# An antibody Fv against a UPF0033 domain-containing protein

The starting design is an antibody Fv that sits across loops and strands of its target, a UPF0033 domain-containing protein. All three heavy-chain CDRs make contact, and CDR-L3 reaches toward a neighbouring helix. Every structure and outcome here comes from computation, with nothing measured at the bench.

Target sequence: MRGLFAFRTILCQDKAMTHIIDARGHRCPVPTLKLRRYLAEQPAGTTVVLLADDPMAQIDVPHFCNQNSYLLLSTETAAEGWRFEICRAD

Starting design: VH: EVQLVQSGAEVKKPGSSVKVSCKASGGSFSSSAISWVRQAPGQGLEWMGVIIAGYGVIDYAQKFQGRVTITADESTSTAYMELSSLRSEDTAVYYCARDNPSSRKNYVPYWGQGTLVTVSS VL: NFMLTQPHSVSESPGKTVTISCTRSSGKIDPDTVQWYQQRPGSAPTTVIYRANKRPSGVPDRFSGSIDSSSNSASLTISGLKTEDEADYYCQSQESYSIIKVFGGGTKLTVL

Predicted complex (target, then binder):
């Protein structure tokens, strides 16, 4: 699995200009709809940071990524919300 | 009760740097988006960048990438904007503006009073 | 990115109504991101409309905002125009999935 993990890490490597989607103040499914709309316009390997504060985002975002070939690279607790780092695998 | 108080006016020489502070009171500083916006004499508003300190988010307008550094100190509820390699065209009033899309009560952006930075030989 | 286009200036007499437009160049305007700022000479901007049509506390109800989807534009309307309304007015918006703010070029309102 070492080669597969390294391949996926390389595939998701992005430039210093990581795009940020601020979906705070919105309830699910709005955060994942914004995520899909943005990533649909981007090449595979693009990474994005998603900010959300609906408690359901902690369940909804990982589930949505799993269903859509998006890689959830990290989830971090933030001030009154969460920061997700996501990559379009395909 | 929500206030943004900025540091005082500055006169700078070309090639130097300036660091403007923006102290927030009221509300949650860590979840607030603090934007920096400048206005040259007789000109419109120009967005420079943003920090959301409690989310580890910093972003800059492409025009200022490499010359601007935006930071925050959550313990003092203060944001900072530093602009380097100053030129005469950087003469402007520099504003901080605060919003918090998570706040049901205060989506209204609030503006600091502005800081005049004059760049002259 | 997109641009927001405002008329450079508008003028109208006291007691009348003025409308200032703000047209987005590409992509659909998102009302949730639309703000209007008033700036008097020598002063910081203040918010007169947020989220397209909402007034902050202390802003008179003669200030109103609207969206026209067909023209992809926002409008600020000031009825019962007063001499103290003479100022520069800026619209501001964002992509609905971005933290990057875009300002219109501003409109100078003259009250004659």
């Amino acid at each position: 699995m070492r080669g597969l993990f390294a391949f996926r890490t390389i595939l998701c490597q992005d430039k210093a200009m990581t795009h940020i989607i601020d979906a705070r103040g919105h309830r699910c499914p709005v955060p994942t709809l914004k995520l899909r709309r943005y990533l649909a316009e981007q090449p595979a390997g693009t990474t994005v940071v998603l900010l959300a504060d609906d408690p359901m985002a902690q369940i909804d975002v990982p589930h949505f990524c799993n269903q859509n070939s998006y890689l959830l690279l990290s989830t971090e607790t933030a001030a009154e919300g969460w920061r997700f780092e996501i990559c379009r695998a395909d | 009760e929500v206030q943004l108080v900025q540091s005082g006016a500055e006169v700078k020489k070309p090639g130097s740097s300036v660091k403007v502070s923006c102290k927030a009171s009221g509300g949650s500083f860590s979840s607030s988006a603090i934007s920096w916006v400048r206005q040259a004499p007789g000109q419109g508003l120009e967005w420079m960048g943003v920090i959301i300190a409690g989310y580890g988010v910093i972003d800059y307008a492409q025009k200022f990438q490499g010359r601007v550094t935006i930071t925050a100190d959550e313990s003092t509820s203060t944001a900072y904007m530093e602009l380097s390699s100053l030129r005469s065209e950087d003469t402007a009033v520099y504003y901080c503006a605060r919003d918090n899309p998570s706040s049901r009560k205060n989506y209204v952006p609030y503006w600091g009073q502005g800081t005049l930075v004059t760049v002259s030989s | 990115n997109f641009m927001l286009t405002q008329p450079h200036s508008v003028s109208e007499s006291p007691g009348k109504t003025v409308t200032i437009s703000c047209t987005r160049s590409s992509g659909k305007i998102d009302p949730d991101t639309v703000q209007w700022y008033q700036q008097r000479p020598g002063s910081a901007p203040t918010t007169v409309i947020y989220r397209a049509n909402k007034r902050p506390s202390g802003v008179p109800d003669r200030f109103s905002g609207s969206i026209d989807s067909s023209s992809n534009s926002a409008s600020l309307t000031i009825s019962g125009l007063k001499t103290e309304d003479e100022a520069d007015y800026y619209c501001q918006s964002q992509e609905s999935y971005s933290i990057i703010k875009v300002f219109g070029g501003g409109t100078k309102l003259t009250v004659l």

Numbering runs sequentially along each chain, without an antibody scheme. Heavy-chain S31, I52, Y55 and P101 gather around target R24, while light-chain Y97 and I99 lie along the target strand from I20 to D22. Each round modifies the parent sequence, meaning the best design so far, and is judged against it.

## CDR-L3 along the target strand

Round 1 makes light-chain D30Q, E95D and Y97F, and the model expects binding to rise. Light-chain Y97 lies against target I21 and Y38, with a backbone hydrogen bond to H19. The phenylalanine instead settles among target I21, D22, A23, H26, V30 and K34 and pairs its backbone with that of D22. Heavy-chain S28 also gains a hydrogen bond to target E80. Neither of the other substituted positions makes steady contact, so the reseated ring is a plausible cause, though it is not isolated. All three substitutions carry forward.

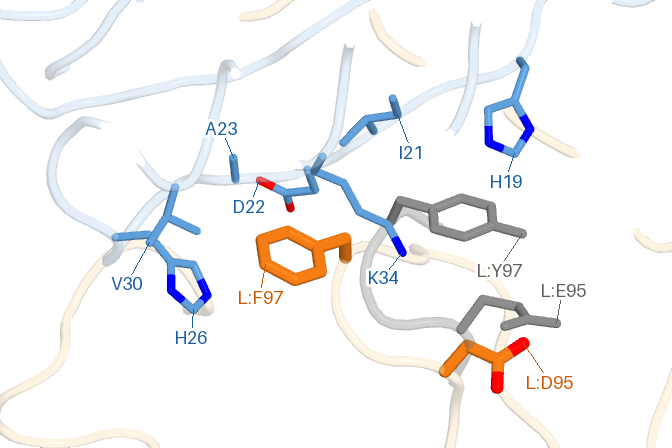
Light-chain Y97F and E95D, with old side chains in gray, new ones in orange, and target residues including I21, H26 and V30 in blue. Only one of the repeated predictions is pictured each time, with dashes for its possible hydrogen bonds; the text follows the consensus of the predictions, so the two can differ.

Round 2 combines heavy-chain S102G with light-chain D32S and F97G, and the predicted binding call is a loss. Glycine at light-chain 97 keeps the backbone bond to target D22 but gives up all the ring's packing. That probably matters most, since heavy-chain S102 only grazes the target and light-chain D32 has no steady contact. A new hydrogen bond from light-chain S96 to target K34 does not compensate, and the parent sequence stands.

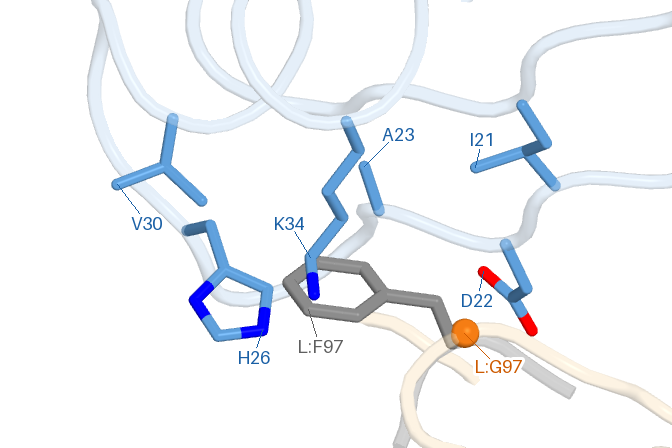
Light-chain F97G beside target I21, D22, H26 and V30.

## Around target R24 and D22

In round 3, the heavy-chain S31E variant is predicted to bind far worse. The serine's backbone hydrogen-bonds to target R24, whereas the variant cannot be placed reliably. A longer, acidic side chain may sit badly near target E80, but that is inference.

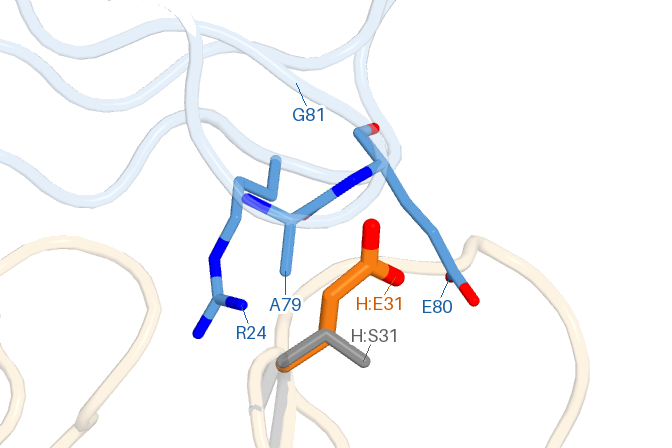
Heavy-chain S31E laid onto the parent pose, near target R24, A79 and E80.

Round 4 tries light-chain I99E, and there is reason to expect much weaker binding. The isoleucine rests against target I20 and D22; with glutamate, no dependable pose emerges. A carboxylate would presumably suit neither the hydrophobic neighbour nor the acidic one.

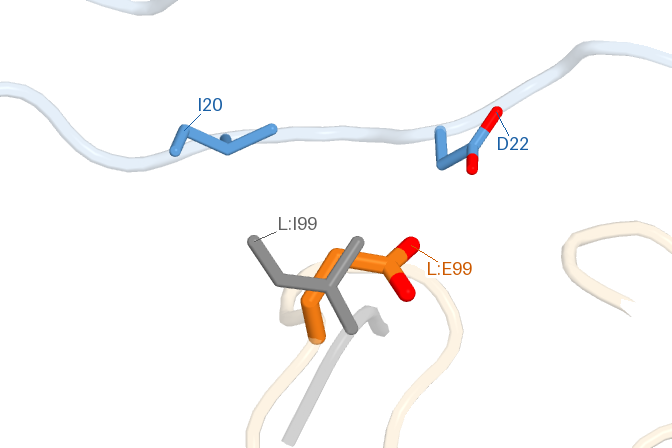
Light-chain I99E beside target I20 and D22.

Following heavy-chain I52T and R104E and light-chain F97I in round 5, the Fv is predicted to bind much more weakly. In the parent, heavy-chain I52 leans on target R24, heavy-chain R104 brushes target G25 and R27, and light-chain F97 lies between strand and helix. The variant has no trustworthy placement, so reduced packing and charge reversal cannot be separated.

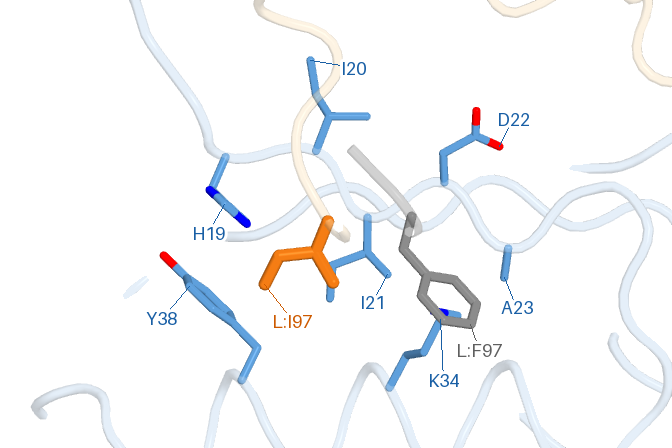
Light-chain F97I with target I21, D22, K34 and Y38.

## CDR-H2 and the target's A79 loop

Following heavy-chain S31T, I52L, G54K and G56A in round 6, modelled binding is sharply reduced. Heavy-chain S31 and I52 normally engage target R24, while heavy-chain G54 pairs backbones with target A79 and heavy-chain G56 skims target R83. No clear pose survives. Replacing both glycines may strain the CDR-H2 turn, although any of the four could contribute.

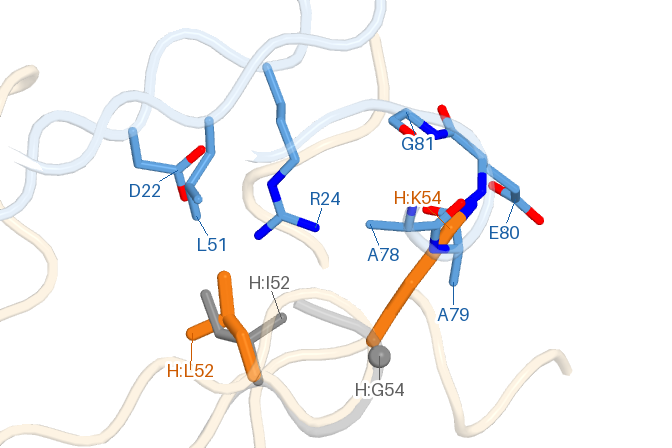
Heavy-chain I52L and G54K laid onto the parent pose, with target R24, L51 and A79.

For heavy-chain Y55A in round 7, the model expects binding to fall steeply. The tyrosine nestles among target R24, L51, A78, A79, G81 and W82. It hydrogen-bonds to the backbone of target A79 and G81, and its own backbone bonds to target R83. Alanine leaves the complex without a reliable arrangement. As a lone substitution, this is good evidence that the side chain anchors the modelled interface.

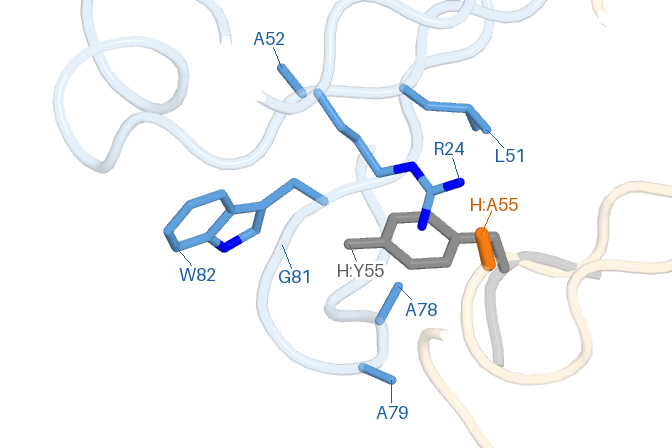
Heavy-chain Y55A laid onto the parent pose, among target R24, L51, A79 and W82.

Round 8 makes heavy-chain Y55H, G56E and I58V, and the computed call is a large loss. Heavy-chain I58 has no steady contact and G56 very little, so suspicion falls on the histidine, which is aromatic but lacks tyrosine's reach. The variant's placement is too uncertain to confirm this.

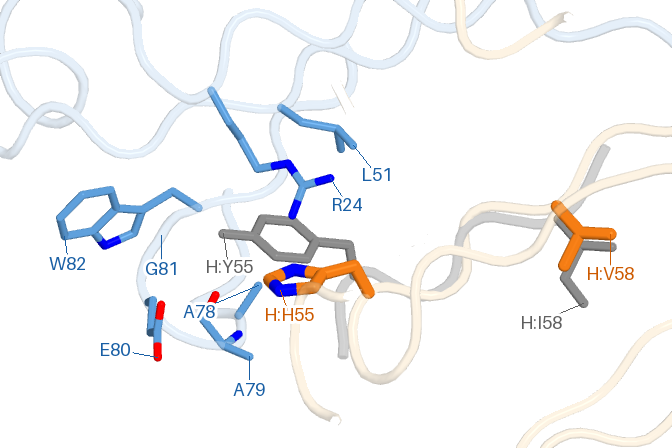
Heavy-chain Y55H and I58V laid onto the parent pose, with target R24, L51 and G81.

## CDR-H3

In round 9, the heavy-chain D99F variant is predicted to bind better. Neither residue touches the target steadily, so contacts do not explain the gain. Exchanging a charge for a ring at the base of CDR-H3 might help support the loop. The substitution joins the parent sequence.

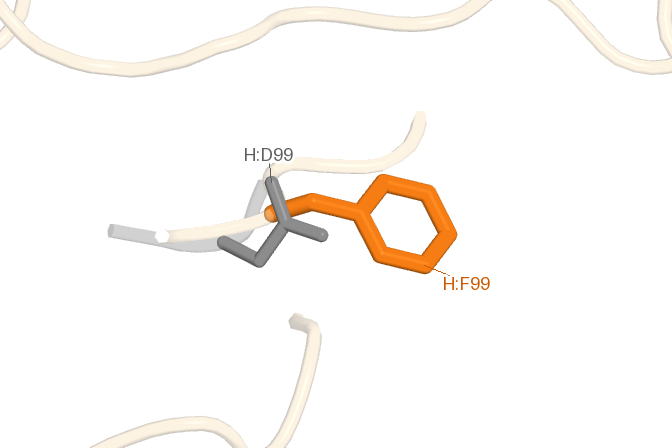
Heavy-chain D99F, with no target residue near enough to draw.

Round 10 brings heavy-chain R104Y with light-chain I29L, T33D and A52G, and there is reason to expect stronger binding. In this parent the arginine forms a salt bridge with target D53. Tyrosine keeps that partner through a hydrogen bond and adds packing against target R24 and G25, while heavy-chain S31 loses its packing against target A79. A ring with a polar tip seems to suit the site, but the light-chain substitutions, though without steady contacts, may help indirectly. All four carry forward.

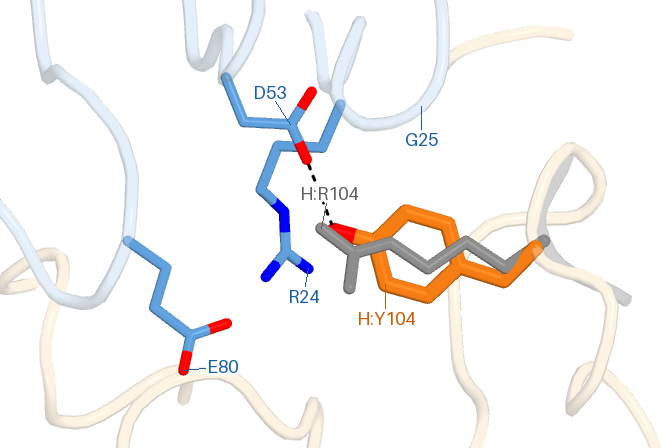
Heavy-chain R104Y with target R24, G25, D53 and E80.

## Across the heavy-chain and light-chain contacts

Following heavy-chain S30W, G54Y and G56D and light-chain I99H in round 11, the Fv is expected to bind far more weakly. The substitutions affect heavy-chain positions beside target A79 and R83, as well as the light-chain contact with target I20 and D22. Crowding is plausible, but the model finds no convincing pose to check it against.

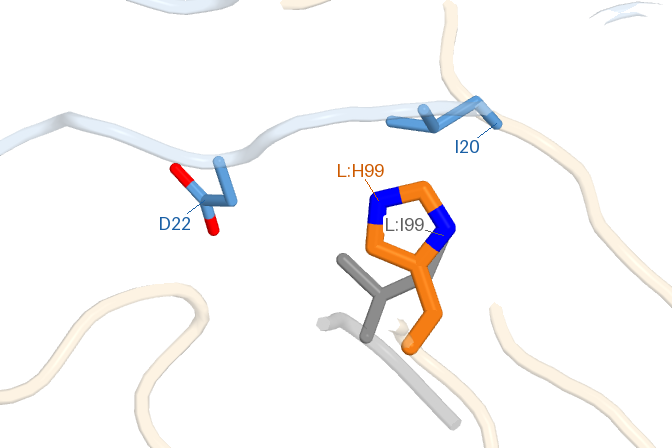
Light-chain I99H laid onto the parent pose, beside target I20 and D22.

Following heavy-chain Y55L, I58T and S103F in round 12, predicted binding is greatly reduced. Leucine cannot make the tyrosine's side-chain hydrogen bonds. Phenylalanine replaces a small serine that bonds to the backbone of target R24 and fits against G25 and H26, while heavy-chain I58 only brushes target I20. With the variant's position unresolved, the blame cannot be assigned.

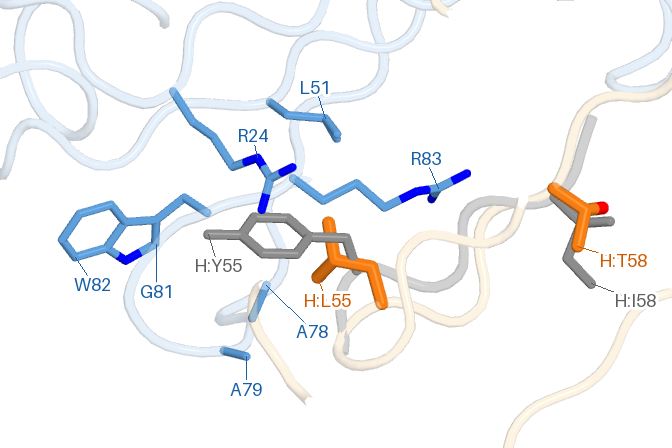
Heavy-chain Y55L and I58T laid onto the parent pose, with target R24, L51 and W82.

For heavy-chain S32Y with light-chain S96E and F97Y in round 13, the model expects binding to hold. The glutamate turns a glancing contact with target K34 into a salt bridge, and heavy-chain S31 gains hydrogen bonds to target A79 and E80. Light-chain Y97 keeps the backbone bond and much of the packing, but loses target I21 and A23. Heavy-chain position 32 has no steady contact either way. Gains and losses may cancel, and the parent sequence is kept.

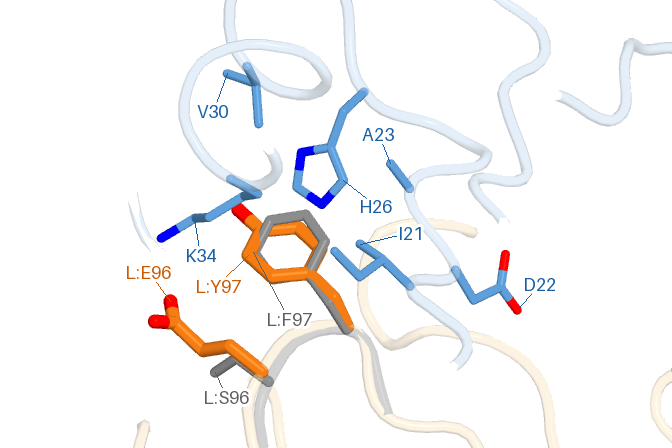
Light-chain F97Y and S96E with target D22, H26, V30 and K34.

For heavy-chain S103E in round 14, the predicted call is a large loss. The serine's hold on target R24, G25 and H26 disappears, and glutamate makes no lasting contact in return. Neighbouring heavy-chain Y104 also loses its packing against target R24 and its bond to D53. A small polar residue probably lets this stretch of loop lie close to the target.

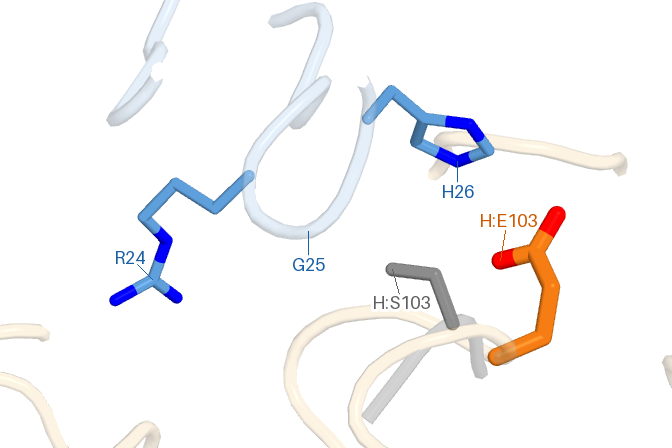
Heavy-chain S103E beside target R24, G25 and H26.

In round 15, the variant with heavy-chain S31D, Y55S and G56D is predicted to bind far worse. It removes the anchoring ring and puts acids at positions that meet target R24 and R83, and no reliable complex results. Serine's hydroxyl is presumably too close to the backbone to stand in for tyrosine's, though the aspartates may also hurt.

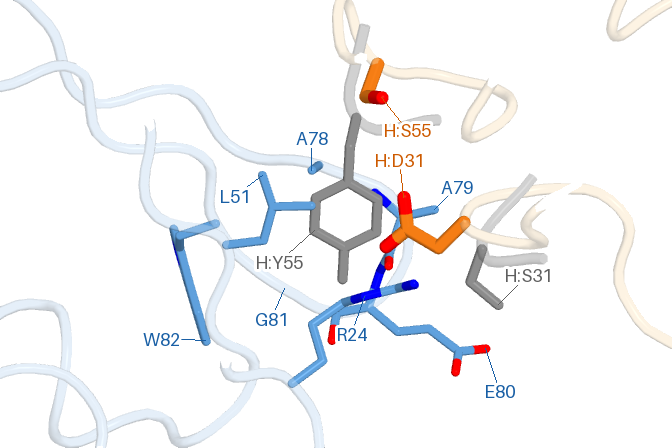
Heavy-chain Y55S and S31D laid onto the parent pose, with target R24, A79 and E80.

## The aromatic positions of CDR-L3 and CDR-H2

Round 16 tries light-chain F97G alone, and there is reason to expect much weaker binding. The backbone bond to target D22 persists, but the ring's packing goes and the Fv shifts. Heavy-chain Y55 loses its packing and hydrogen bond with target A79, and heavy-chain V57 no longer rests on target I20. The light-chain ring therefore appears to help position CDR-H2 as well.

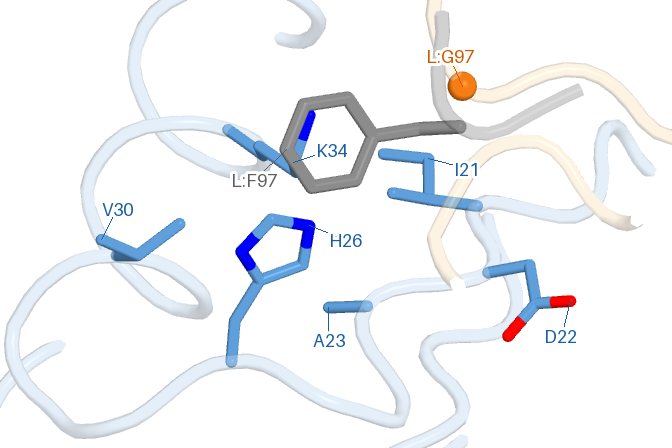
Light-chain F97G with target I21, D22, A23 and K34.

Following heavy-chain Y104F and light-chain S96T, F97P and I99V in round 17, the Fv is modelled as binding much more weakly. Without the hydroxyl, heavy-chain F104 keeps target R24 but loses D53, and the G25 contact goes too. The proline retains only target I21 and the D22 backbone bond, the valine only target I20, and the threonine still just skims target K34. Heavy-chain S31 gains a bond to the backbone of target A79, apparently too little to offset the thinner interface.

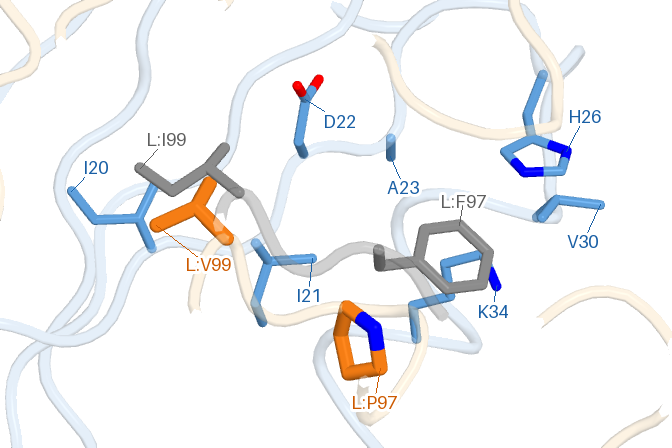
Light-chain F97P and I99V with target I20, I21, D22 and V30.

Following heavy-chain G54E, Y55N and G56Y and light-chain I99M in round 18, computed binding is severely reduced. The turn that grips the target's A79 loop is rewritten, along with the residue covering target I20 and D22, and the model cannot settle on a pose. Loss of heavy-chain Y55 could be enough, but it is not isolated here.

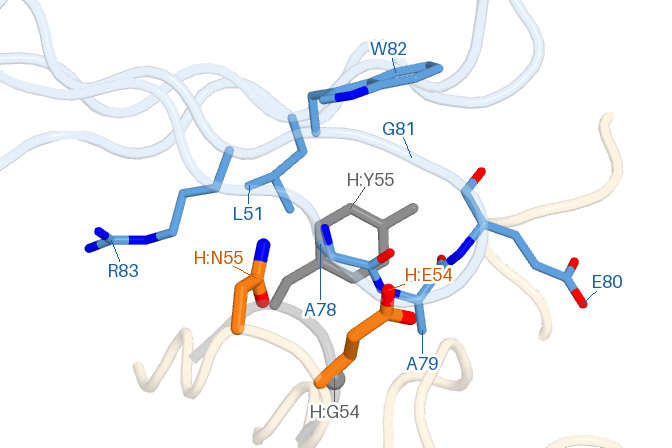
Heavy-chain Y55N and G54E laid onto the parent pose, with target L51, A79 and W82.

## The whole interface

The best design is the one from round 10, predicted to bind far better than the start and modelled with a confident interface. It carries heavy-chain D99F and R104Y and light-chain I29L, D30Q, T33D, A52G, E95D and Y97F.

Final design: VH: EVQLVQSGAEVKKPGSSVKVSCKASGGSFSSSAISWVRQAPGQGLEWMGVIIAGYGVIDYAQKFQGRVTITADESTSTAYMELSSLRSEDTAVYYCARFNPSSYKNYVPYWGQGTLVTVSS VL: NFMLTQPHSVSESPGKTVTISCTRSSGKLQPDDVQWYQQRPGSAPTTVIYRGNKRPSGVPDRFSGSIDSSSNSASLTISGLKTEDEADYYCQSQDSFSIIKVFGGGTKLTVL

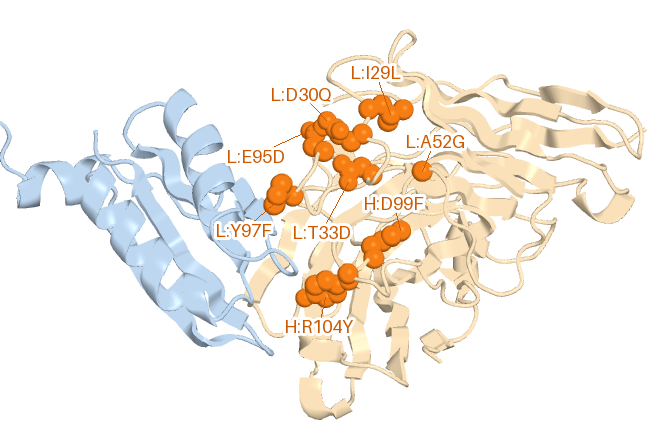
The final complex, with the target in pale blue, the Fv in pale orange and side chains that differ from the start as orange spheres.

The predictions favor two aromatic anchors: tyrosine at heavy-chain 55, to pack and hydrogen-bond along the target's A79 loop, and phenylalanine, or perhaps tyrosine, at light-chain 97, between the target's strand and helix. Around target R24, they favor a small polar residue at heavy-chain 103 and probably tyrosine at heavy-chain 104 to reach target D53. Aliphatic side chains at light-chain 99 and heavy-chain 57 cover target I20, and phenylalanine at heavy-chain 99 helps without steady contact.

They disfavor glutamate at heavy-chain 31 or 103 or light-chain 99, and stripping the ring from either anchor. Heavy-chain I52, G54 and G56 also look best left alone, although they change only alongside other substitutions.